# An antibody Fv against a Klebsiella DUF1292 protein

The binder covers a surface made of exposed strands, a neighbouring helix and a short acidic loop. The target is a DUF1292 domain-containing protein from the Klebsiella/Raoultella group, and the sequence here may be just one domain of it. Structures and outcomes alike come from computational comparison of modelled interfaces, and none is measured.

Target: MVTQKLVETYMLVSDQQSRVKYEVFAGDEDLYALVTVFGDDPDVHIVGYDSLTLSDSEDIRSQIEEHFAATYP

Starting design: VH: QVQLVQSGAEVKKPGASVKLSCKASGYKFIKHKINWVRQAPGQGLEWIGRINPLIDYASYAQKFQGRATLTADESTSTAYMELSSLRSEDTAVYFCARAGNANFHYYIDYWGQGTLVTVSS VL: DIQMTQSPSSLSASVGDRVTITCRASQSIGKSLNWYQQKPGKAPKLLIYAASSLQSGVPSRFSGSGSGTDFTLTISSLQPEDFATYYCQQQLGFTSTFGQGTKVEIK

This is the structural model for those sequences.
């Protein structure tokens, strides 16, 4: 079955005010997040989009936090 | 086995555009981003941009913003790069290259064979 | 875009020498730095990812170090097959940048 279900959403803000939304999806065979990176103006500007593959065998929040710390200082 | 097979050599005049293709096989196309990198004769590697085919999103080096367009077609597992307003300085071998990933660190793990684009009057 | 300054541009060394190549980023990139080897007429080959992680199949004489802005590739005992050009690549955020390259010639 090719079904994608939104499982969780995280909004993280770094010490340097980077705001990043992670939307975690579970499909039949994979777990991934869609990433939205916001600019300094919270109402208007998206800087970019990304995706990342997540492991089923590890805690989702821990993986999101690790990616966030490595990618968005 | 992972393969990236690129379209054939191109000869163009200044001011023209070129559209290159890169057909991927041996993996699930939307699971990996595709980088585009060029190398002028006797010169170093220059990153052009990257497309994420899962979300149809492309990023570009500042130098190429507005001239390069990256697209992907999941149905044919093919990535495309179009470069407009060609100049002689754009003469180079153009590579498509697949991104691998380990622990949220990305790198290029497979390269296409390269496509020579020659821009001359 | 983050600039990558690679040095030296070229070097000559003898078989058995320790060779060191450096890259400096214009701003911190954490450990988001890769090293590639390219031989004439061929596509580049990944050596090191995440600053210090050795890619499978790459000889252990290659090692990488650094974090933040300053990074080093070391070849502990240069071999004849190491005659090539080496590139660093930063991979932080939405864009990427290669260093200018270092050509290693065997004396």
């Amino acid at each position: 079955m090719v079904t994608q279900k939104l499982v969780e959403t995280y909004m993280l803000v770094s010490d340097q005010q980077s705001r990043v939304k992670y939307e975690v999806f579970a499909g039949d065979e994979d777990l991934y997040a869609l990433v939205t990176v916001f600019g300094d103006d919270p109402d208007v500007h998206i800087v970019g989009y990304d995706s990342l593959t997540l492991s089923d065998s590890e805690d989702i929040r821990s993986q999101i936090e690790e990616h966030f710390a490595a990618t968005y200082p | 086995q992972v393969q990236l097979v690129q379209s054939g050599a191109e000869v163009k005049k200044p001011g023209a555009s070129v559209k290159l293709s890169c057909k991927a096989s041996g993996y699930k196309f939307i699971k990996h981003k595709i980088n585009w990198v060029r190398q002028a004769p006797g010169q170093g590697l220059e990153w052009i941009g990257r497309i994420n085919p899962l979300i149809d999103y492309a990023s570009y080096a500042q130098k190429f913003q507005g001239r390069a367009t990256l697209t992907a077609d999941e149905s044919t597992s093919t990535a495309y790069m179009e470069l407009s307003s060609l100049r002689s300085e754009d003469t180079a071998v153009y590579f498509c290259a697949r991104a691998g990933n380990a622990n949220f660190h990305y790198y290029i793990d497979y390269w296409g064979q390269g496509t020579l684009v020659t821009v001359s009057s | 875009d983050i600039q990558m300054t690679q040095s030296p541009s070229s070097l000559s060394a003898s078989v058995g020498d320790r060779v060191t190549i450096t890259c400096r980023a214009s701003q911190s990139i954490g450990k988001s730095l890769n090293w590639y080897q390219q031989k004439p007429g061929k596509a580049p080959k990944l050596l090191i990812y995440a600053a210090s992680s050795l890619q499978s199949g790459v000889p252990s004489r290659f090692s990488g170090s650094g974090s933040g802005t300053d990074f080093t590739l070391t070849i502990s005992s240069l071999q004849p097959e190491d005659f090539a050009t080496y590139y660093c690549q930063q991979q932080l955020g939405f864009t990427s940048t290669f260093g200018q390259g270092t050509k290693v010639e065997i004396k």

Numbering runs sequentially along each chain, not by an antibody scheme. Each candidate is built on the working design, the best so far, and compared with it.

## CDR-L3 and the strand surface

The first candidate swaps light-chain Phe94 to Asn. The ring rests on the target's Val37, Val47, Gly48 and Tyr49. Given this swap, the variant is expected to fall short of the starting design in binding. Asn only grazes Val47 and Gly48, and a polar amide is probably a poor cover for this largely nonpolar patch.

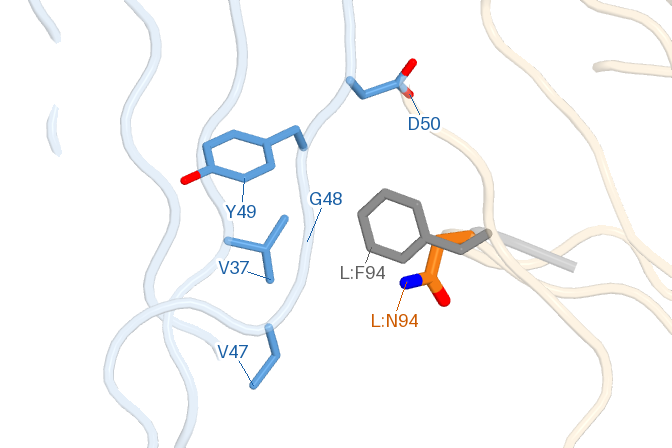
Light-chain Phe94 to Asn beside target Val37, Val47, Gly48 and Tyr49, with the old side chain gray, the new one orange and the target's residues blue. The close-ups each come from a single predicted structure, whose polar contacts are dashed; the discussion ignores those that don't recur across predictions.

Next, light-chain Phe94 to Asp comes with heavy-chain Tyr106 to Asn, at a position that skims target Ser51 and Leu52. The pair is predicted to be highly detrimental to binding. Asp94 hardly reaches the patch and Asn106 holds no lasting contact, although light-chain Ser32 gains a hydrogen bond to the backbone of target Ala70. A carboxylate on nonpolar surface near target Asp50 is a likely cost, but either swap may contribute.

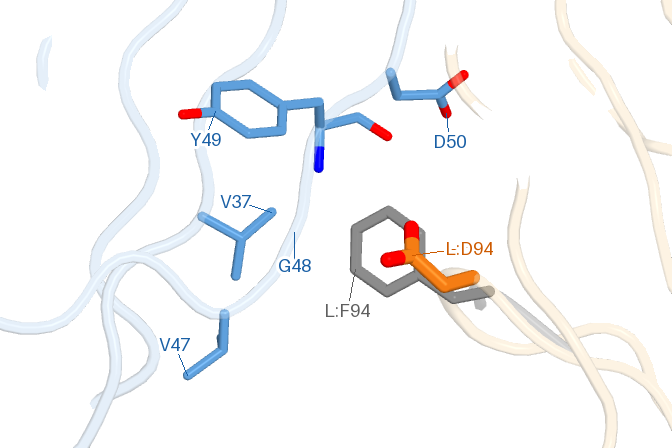
Light-chain Phe94 to Asp, with target Val37, Val47, Gly48, Tyr49 and Asp50.

## CDR-H2 along the strand

Heavy-chain Asn52, which hydrogen-bonds to target Ser51, is swapped to Asp. In the model, this binder plausibly binds better, and it becomes the working design. Asp52 bonds to both the side chain and the backbone of Ser51. Heavy-chain Lys33 also reaches that backbone, while heavy-chain Ile55 adds contact with target Leu34 and Ser51. The richer network seems to outweigh the like charge of nearby target Asp50, perhaps because Lys33, already paired with Asp50, offsets the repulsion.

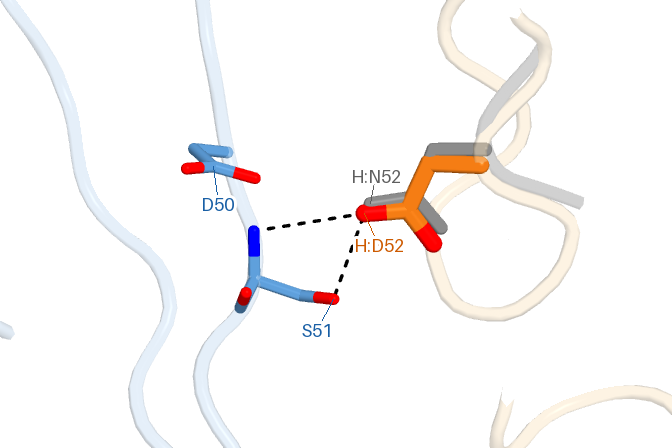
Heavy-chain Asn52 to Asp, with target Asp50 and Ser51.

The following candidate combines heavy-chain Leu54 to Pro and Tyr57 to Asn. Leu54 lies against target Tyr32, and Tyr57 covers Gly48 and Tyr49. The variant is expected to bind less well than the working design. Pro54 only brushes Ser51, Asn57 trades ring packing for a hydrogen bond to the Tyr49 backbone, and heavy-chain Phe104 loses target Leu52. One new bond probably cannot repay so much lost packing.

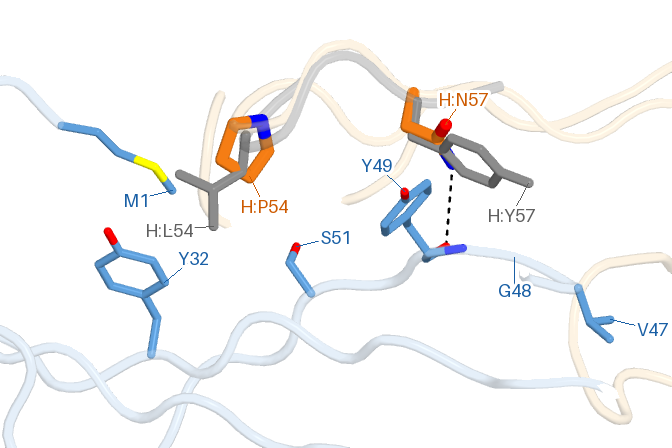
Heavy-chain Leu54 to Pro and Tyr57 to Asn, with target Tyr32, Val47, Gly48, Tyr49 and Ser51.

Heavy-chain Ile55 to Val is then paired with light-chain Leu92 to His. Ile55 spans target Leu34, Tyr49, Asp50 and Ser51, while Leu92 meets Thr71. These swaps are predicted to harm binding. The shorter Val keeps only Tyr49 and Asp50, and His92 sits against Pro73 instead of Thr71. Other heavy-chain residues pick up contacts, including a Tyr57 hydrogen bond to the target Val47 backbone, but these apparently do not compensate.

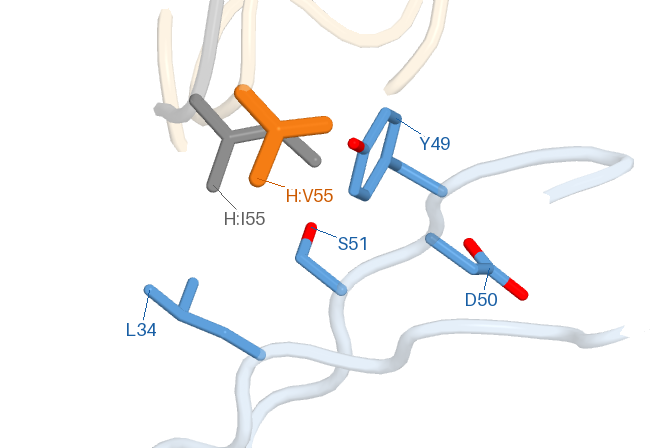
Heavy-chain Ile55 to Val, with target Leu34, Tyr49, Asp50 and Ser51.

Another candidate swaps heavy-chain Leu54 to Phe and Tyr57 to His, changing the residues over target Tyr32 and over Gly48 and Tyr49. Modelled binding is about the same, so the working design stays. Phe54 spreads across Tyr32, Leu34 and Ser51, whereas His57 keeps only Tyr49. Heavy-chain Ile55 gives up Leu34, and light-chain Leu92 gains target Pro73. A gain at one ring may be cancelling a loss at the other.

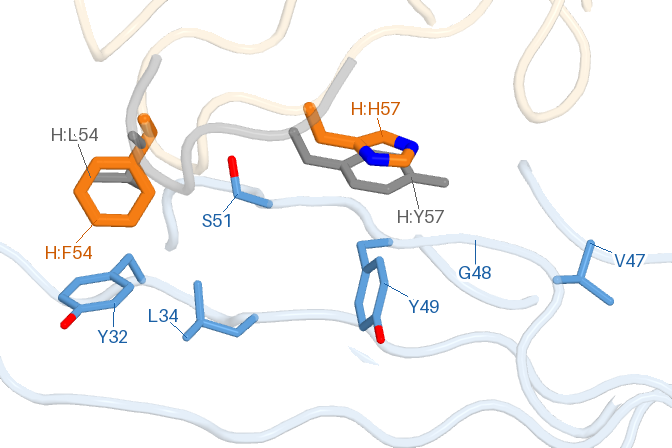
Heavy-chain Leu54 to Phe and Tyr57 to His, with target Tyr32, Leu34, Gly48, Tyr49 and Ser51.

## CDR-H3 against the helix

Heavy-chain Phe104 bridges target Leu52 on the strand and Glu66 and His67 on the helix. Here it is swapped to Ile, together with light-chain Phe94 to Tyr on the Val37 patch. Given both swaps, the variant is expected to trail the working design. Ile104 keeps the helix but misses Leu52, Tyr94 retains only Val37 and Gly48, and heavy-chain Ile55 loses Ser51. Shorter reach at 104 and an added hydroxyl at 94 could each be responsible.

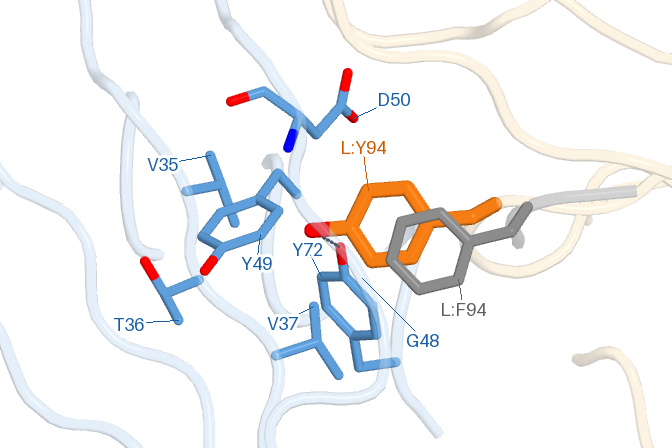
Light-chain Phe94 to Tyr, with target Val37, Gly48, Tyr49 and Asp50 among the residues drawn.

On either side of Phe104, heavy-chain Asn103 to Ser and His105 to Tyr replace residues that only graze target Glu66 and Ala70, respectively. Applied to this binder, the pair is predicted to benefit binding, and both swaps are carried forward. Ser103 hydrogen-bonds to Glu66, and Tyr105 settles against Ala70. A hydroxyl suits a carboxylate and a broad ring suits an exposed methyl group, so both may help, though neither is tested alone.

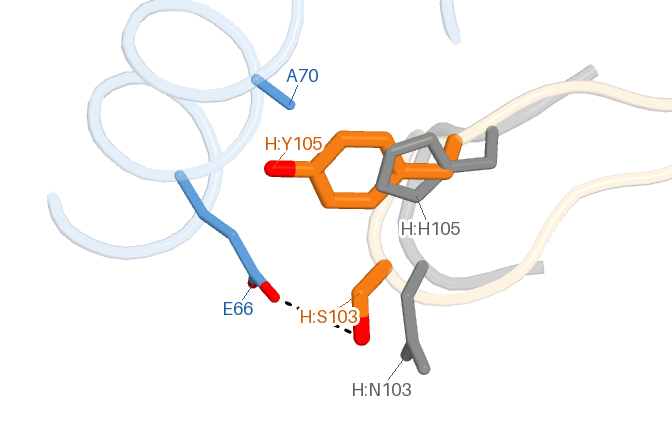
Heavy-chain Asn103 to Ser and His105 to Tyr, with target Glu66 and Ala70.

## Around target Asp50 and Ser51

The next candidate swaps heavy-chain Asp52 to Trp and Leu54 to Ile. Asp52 hydrogen-bonds to target Ser51, and Leu54 now touches both Tyr32 and Ser51. With these in place, modelled binding is far worse. The complex has no reliable predicted arrangement, so new contacts cannot be read. A bulky indole in a compact polar network is a reasonable suspect, but the structure cannot confirm it or clear Ile54.

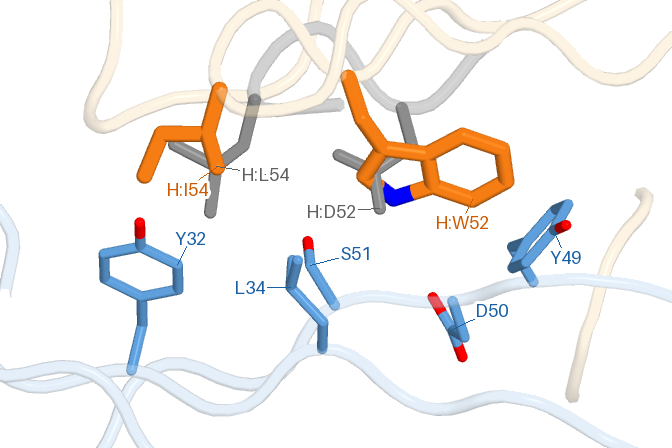
Heavy-chain Asp52 to Trp and Leu54 to Ile, with target Tyr32, Leu34, Tyr49, Asp50 and Ser51.

Light-chain Phe94, still on target Val37, Val47, Gly48 and Tyr49, is swapped to Val. The variant is expected to roughly equal the working design and is not kept. Val94 leaves that patch for target Asp50, and heavy-chain Arg50 forms a salt bridge with the same aspartate. The new ion pair may make up for the missing ring, which suggests that a small nonpolar residue is tolerable here.

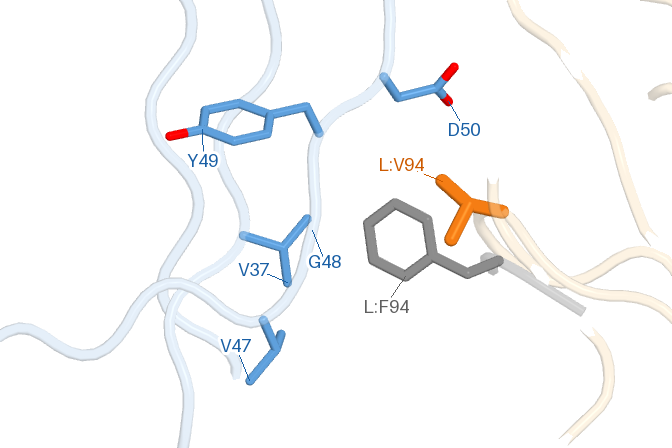
Light-chain Phe94 to Val, with target Val37, Val47, Gly48, Tyr49 and Asp50.

Light-chain Gly93 to Leu and Phe94 to Tyr follow. Gly93 lies just within reach of target Thr71, next to the Phe94 ring on its patch. The combination is predicted to weaken binding. Leu93 finds target Tyr72, but Tyr94 holds only Val47. Poorer coverage of the patch may be the cause, and losing glycine's flexibility could also alter the loop.

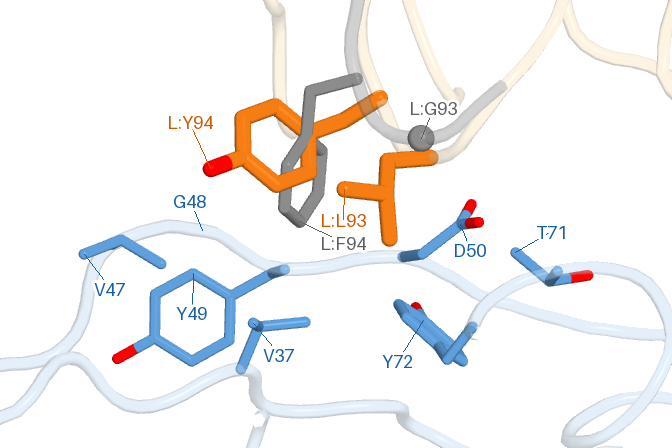
Light-chain Gly93 to Leu and Phe94 to Tyr, with target Val37, Val47, Gly48, Tyr49, Thr71 and Tyr72.

Heavy-chain Lys33 to Arg is combined with heavy-chain Tyr106 to Trp. Lys33 pairs with target Asp50 and bonds to the Ser51 backbone, while Tyr106 skims Leu52 and His67. The computed result is much poorer binding. Arg33 keeps the salt bridge, but both it and heavy-chain Asp52 lack the bond to the Ser51 backbone. Trp106 makes no persistent contact, and heavy-chain Lys28 loses its salt bridge to target Asp30. Charge alone may not be enough at 33, although the swap at 106 could also be to blame.

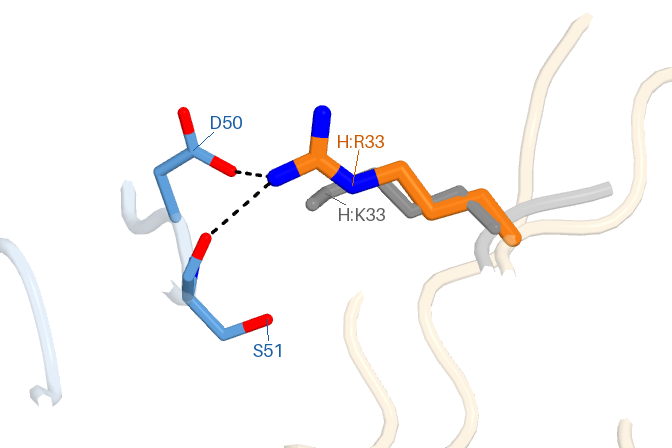
Heavy-chain Lys33 to Arg, with target Asp50 and Ser51.

Heavy-chain Leu54 to Phe returns, now with heavy-chain Gly100 to Ser. Leu54 touches target Tyr32 and Ser51, and Gly100 has no regular contact with the target. This variant is expected to surpass the working design, and takes its place. Phe54 adds Leu34, while heavy-chain Ile55 lets go of Leu34 and Ser51. Heavy-chain Tyr57 bonds to the target Val47 backbone, and heavy-chain Lys28 switches from target Asp30 to Glu29. The larger ring probably covers this surface better, but Ser100, though still away from the target, may help by shaping CDR-H3.

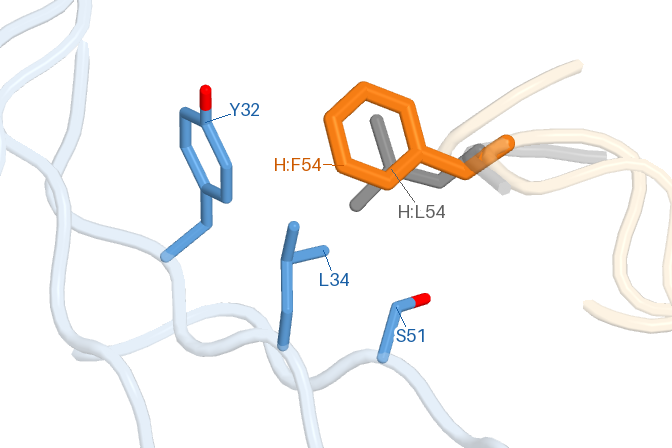
Heavy-chain Leu54 to Phe, with target Tyr32, Leu34 and Ser51.

## Across the footprint and its rim

A further candidate swaps heavy-chain Tyr57 to Leu and Ser103 to Lys. Tyr57 covers target Gly48 and Tyr49 and bonds to the Val47 backbone, and Ser103 bonds to Glu66. Together the swaps are predicted to be strongly detrimental to binding. Lys103 forms salt bridges with target Glu58 and Glu66, yet Leu57 keeps only Tyr49 and heavy-chain Phe104 loses target Leu54. Exposed salt bridges often yield little, and here they seem unable to replace the lost packing and hydrogen bonds.

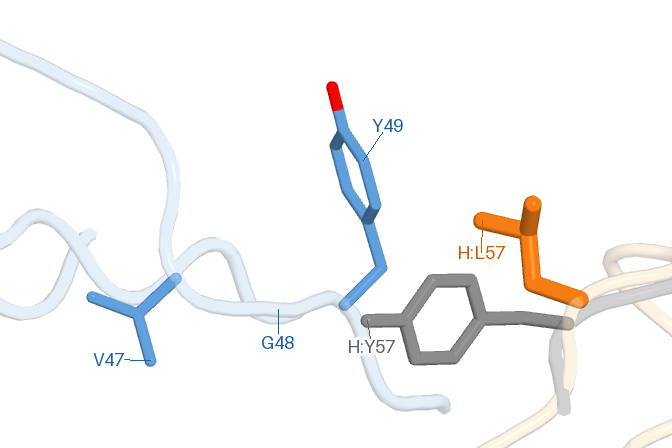
Heavy-chain Tyr57 to Leu, with target Val47, Gly48 and Tyr49.

Light-chain Ile29, in marginal contact with target Pro73, is swapped to Val. In the model, the binder plausibly binds about as well as before, and the working design is unchanged. Val29 is equally peripheral, so the missing methyl group probably costs little.

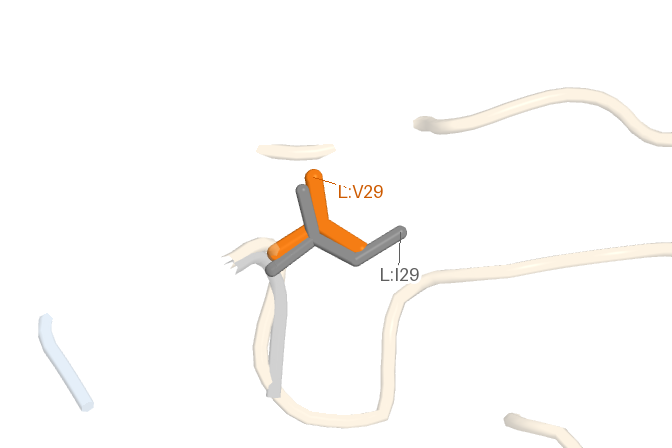
Light-chain Ile29 to Val, with no target residue close enough to be drawn.

Heavy-chain Lys28 to Gln comes with heavy-chain Phe104 to Leu. Lys28 pairs with target Glu29, and Phe104 touches Leu52, Leu54, Gln63, Glu66 and His67. Given these swaps, the variant is expected to fall far short of the working design. Gln28 merely brushes Glu29, and Leu104, like Ile before it, keeps only Glu66 and His67. Heavy-chain Phe54 loses target Ser51 and light-chain Leu92 loses Pro73, though heavy-chain Tyr106 gains a bond to the Ser51 backbone. Both the lost charge and the broken link between strand and helix may matter.

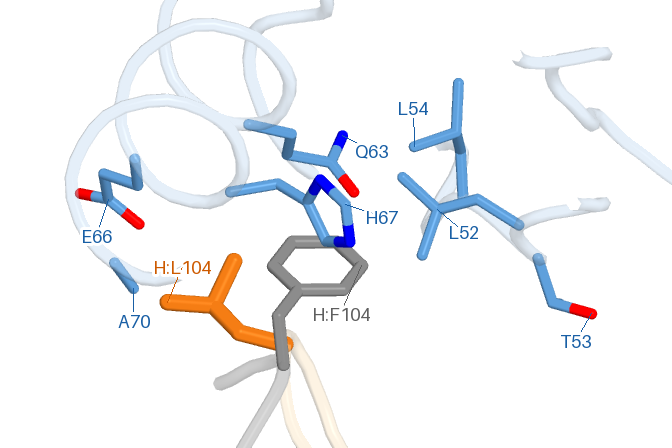
Heavy-chain Phe104 to Leu, with target Leu52, Leu54, Gln63, Glu66 and His67.

Light-chain Phe94 to Tyr is now made alone, on the patch of target Val37, Val47, Gly48 and Tyr49. The swap is predicted to be detrimental to binding. Tyr94 retains only Val37 and Gly48, heavy-chain Tyr57 loses its bond to Val47, and heavy-chain Phe104 loses target Leu54. The hydroxyl apparently unsettles the ring's fit, which may also explain part of the loss in the earlier pairs containing it.

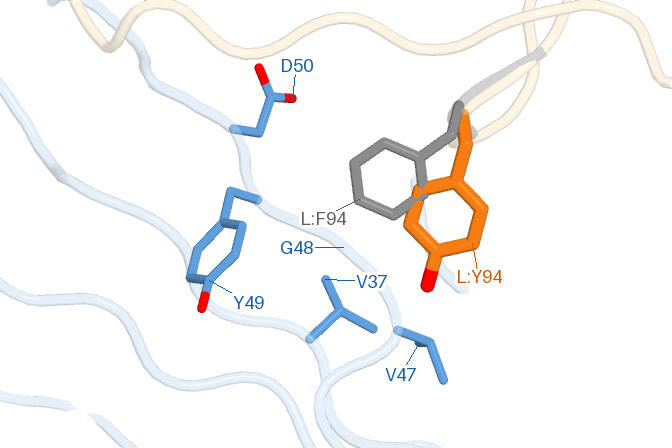
Light-chain Phe94 to Tyr, with target Val37, Val47, Gly48, Tyr49 and Asp50.

## What this target wants

The best design carries heavy-chain Asn52 to Asp, Leu54 to Phe, Gly100 to Ser, Asn103 to Ser and His105 to Tyr, with the light chain unchanged. It is predicted to bind far better than the start, with a confidently modelled interface.

Final design: VH: QVQLVQSGAEVKKPGASVKLSCKASGYKFIKHKINWVRQAPGQGLEWIGRIDPFIDYASYAQKFQGRATLTADESTSTAYMELSSLRSEDTAVYFCARASNASFYYYIDYWGQGTLVTVSS VL: DIQMTQSPSSLSASVGDRVTITCRASQSIGKSLNWYQQKPGKAPKLLIYAASSLQSGVPSRFSGSGSGTDFTLTISSLQPEDFATYYCQQQLGFTSTFGQGTKVEIK

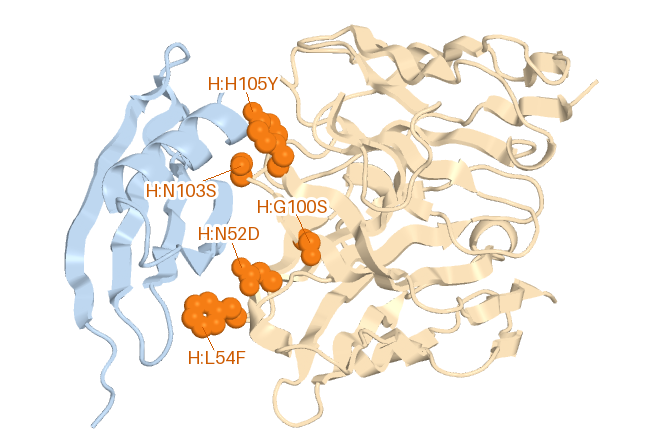
The whole final complex, with the target pale blue, the binder pale orange and the side chains that differ from the start as orange spheres.

The predictions favor a compact polar centre, with heavy-chain Lys33 and Asp52 engaging target Asp50 and Ser51, surrounded by aromatic and nonpolar side chains. On the strands, that means heavy-chain Phe54 over target Tyr32 and Leu34, Ile55 and Tyr57 along target Tyr49, and light-chain Phe94 on the Val37 patch, where Val comes out about even. At the helix, they favor heavy-chain Phe104 reaching across to the strand, flanked by a small hydrogen-bond donor at 103 and a ring at 105, with light-chain Leu92 on target Thr71. Heavy-chain Lys28 and Lys31 complement target Glu29 and Asp30 in the acidic loop.

They disfavor polar or charged residues at light-chain 94, even Tyr. On the weaker evidence of paired swaps, they also argue against added bulk at heavy-chain 33 and 52, replacing heavy-chain Tyr106, and giving up the rings at heavy-chain 57 and 104.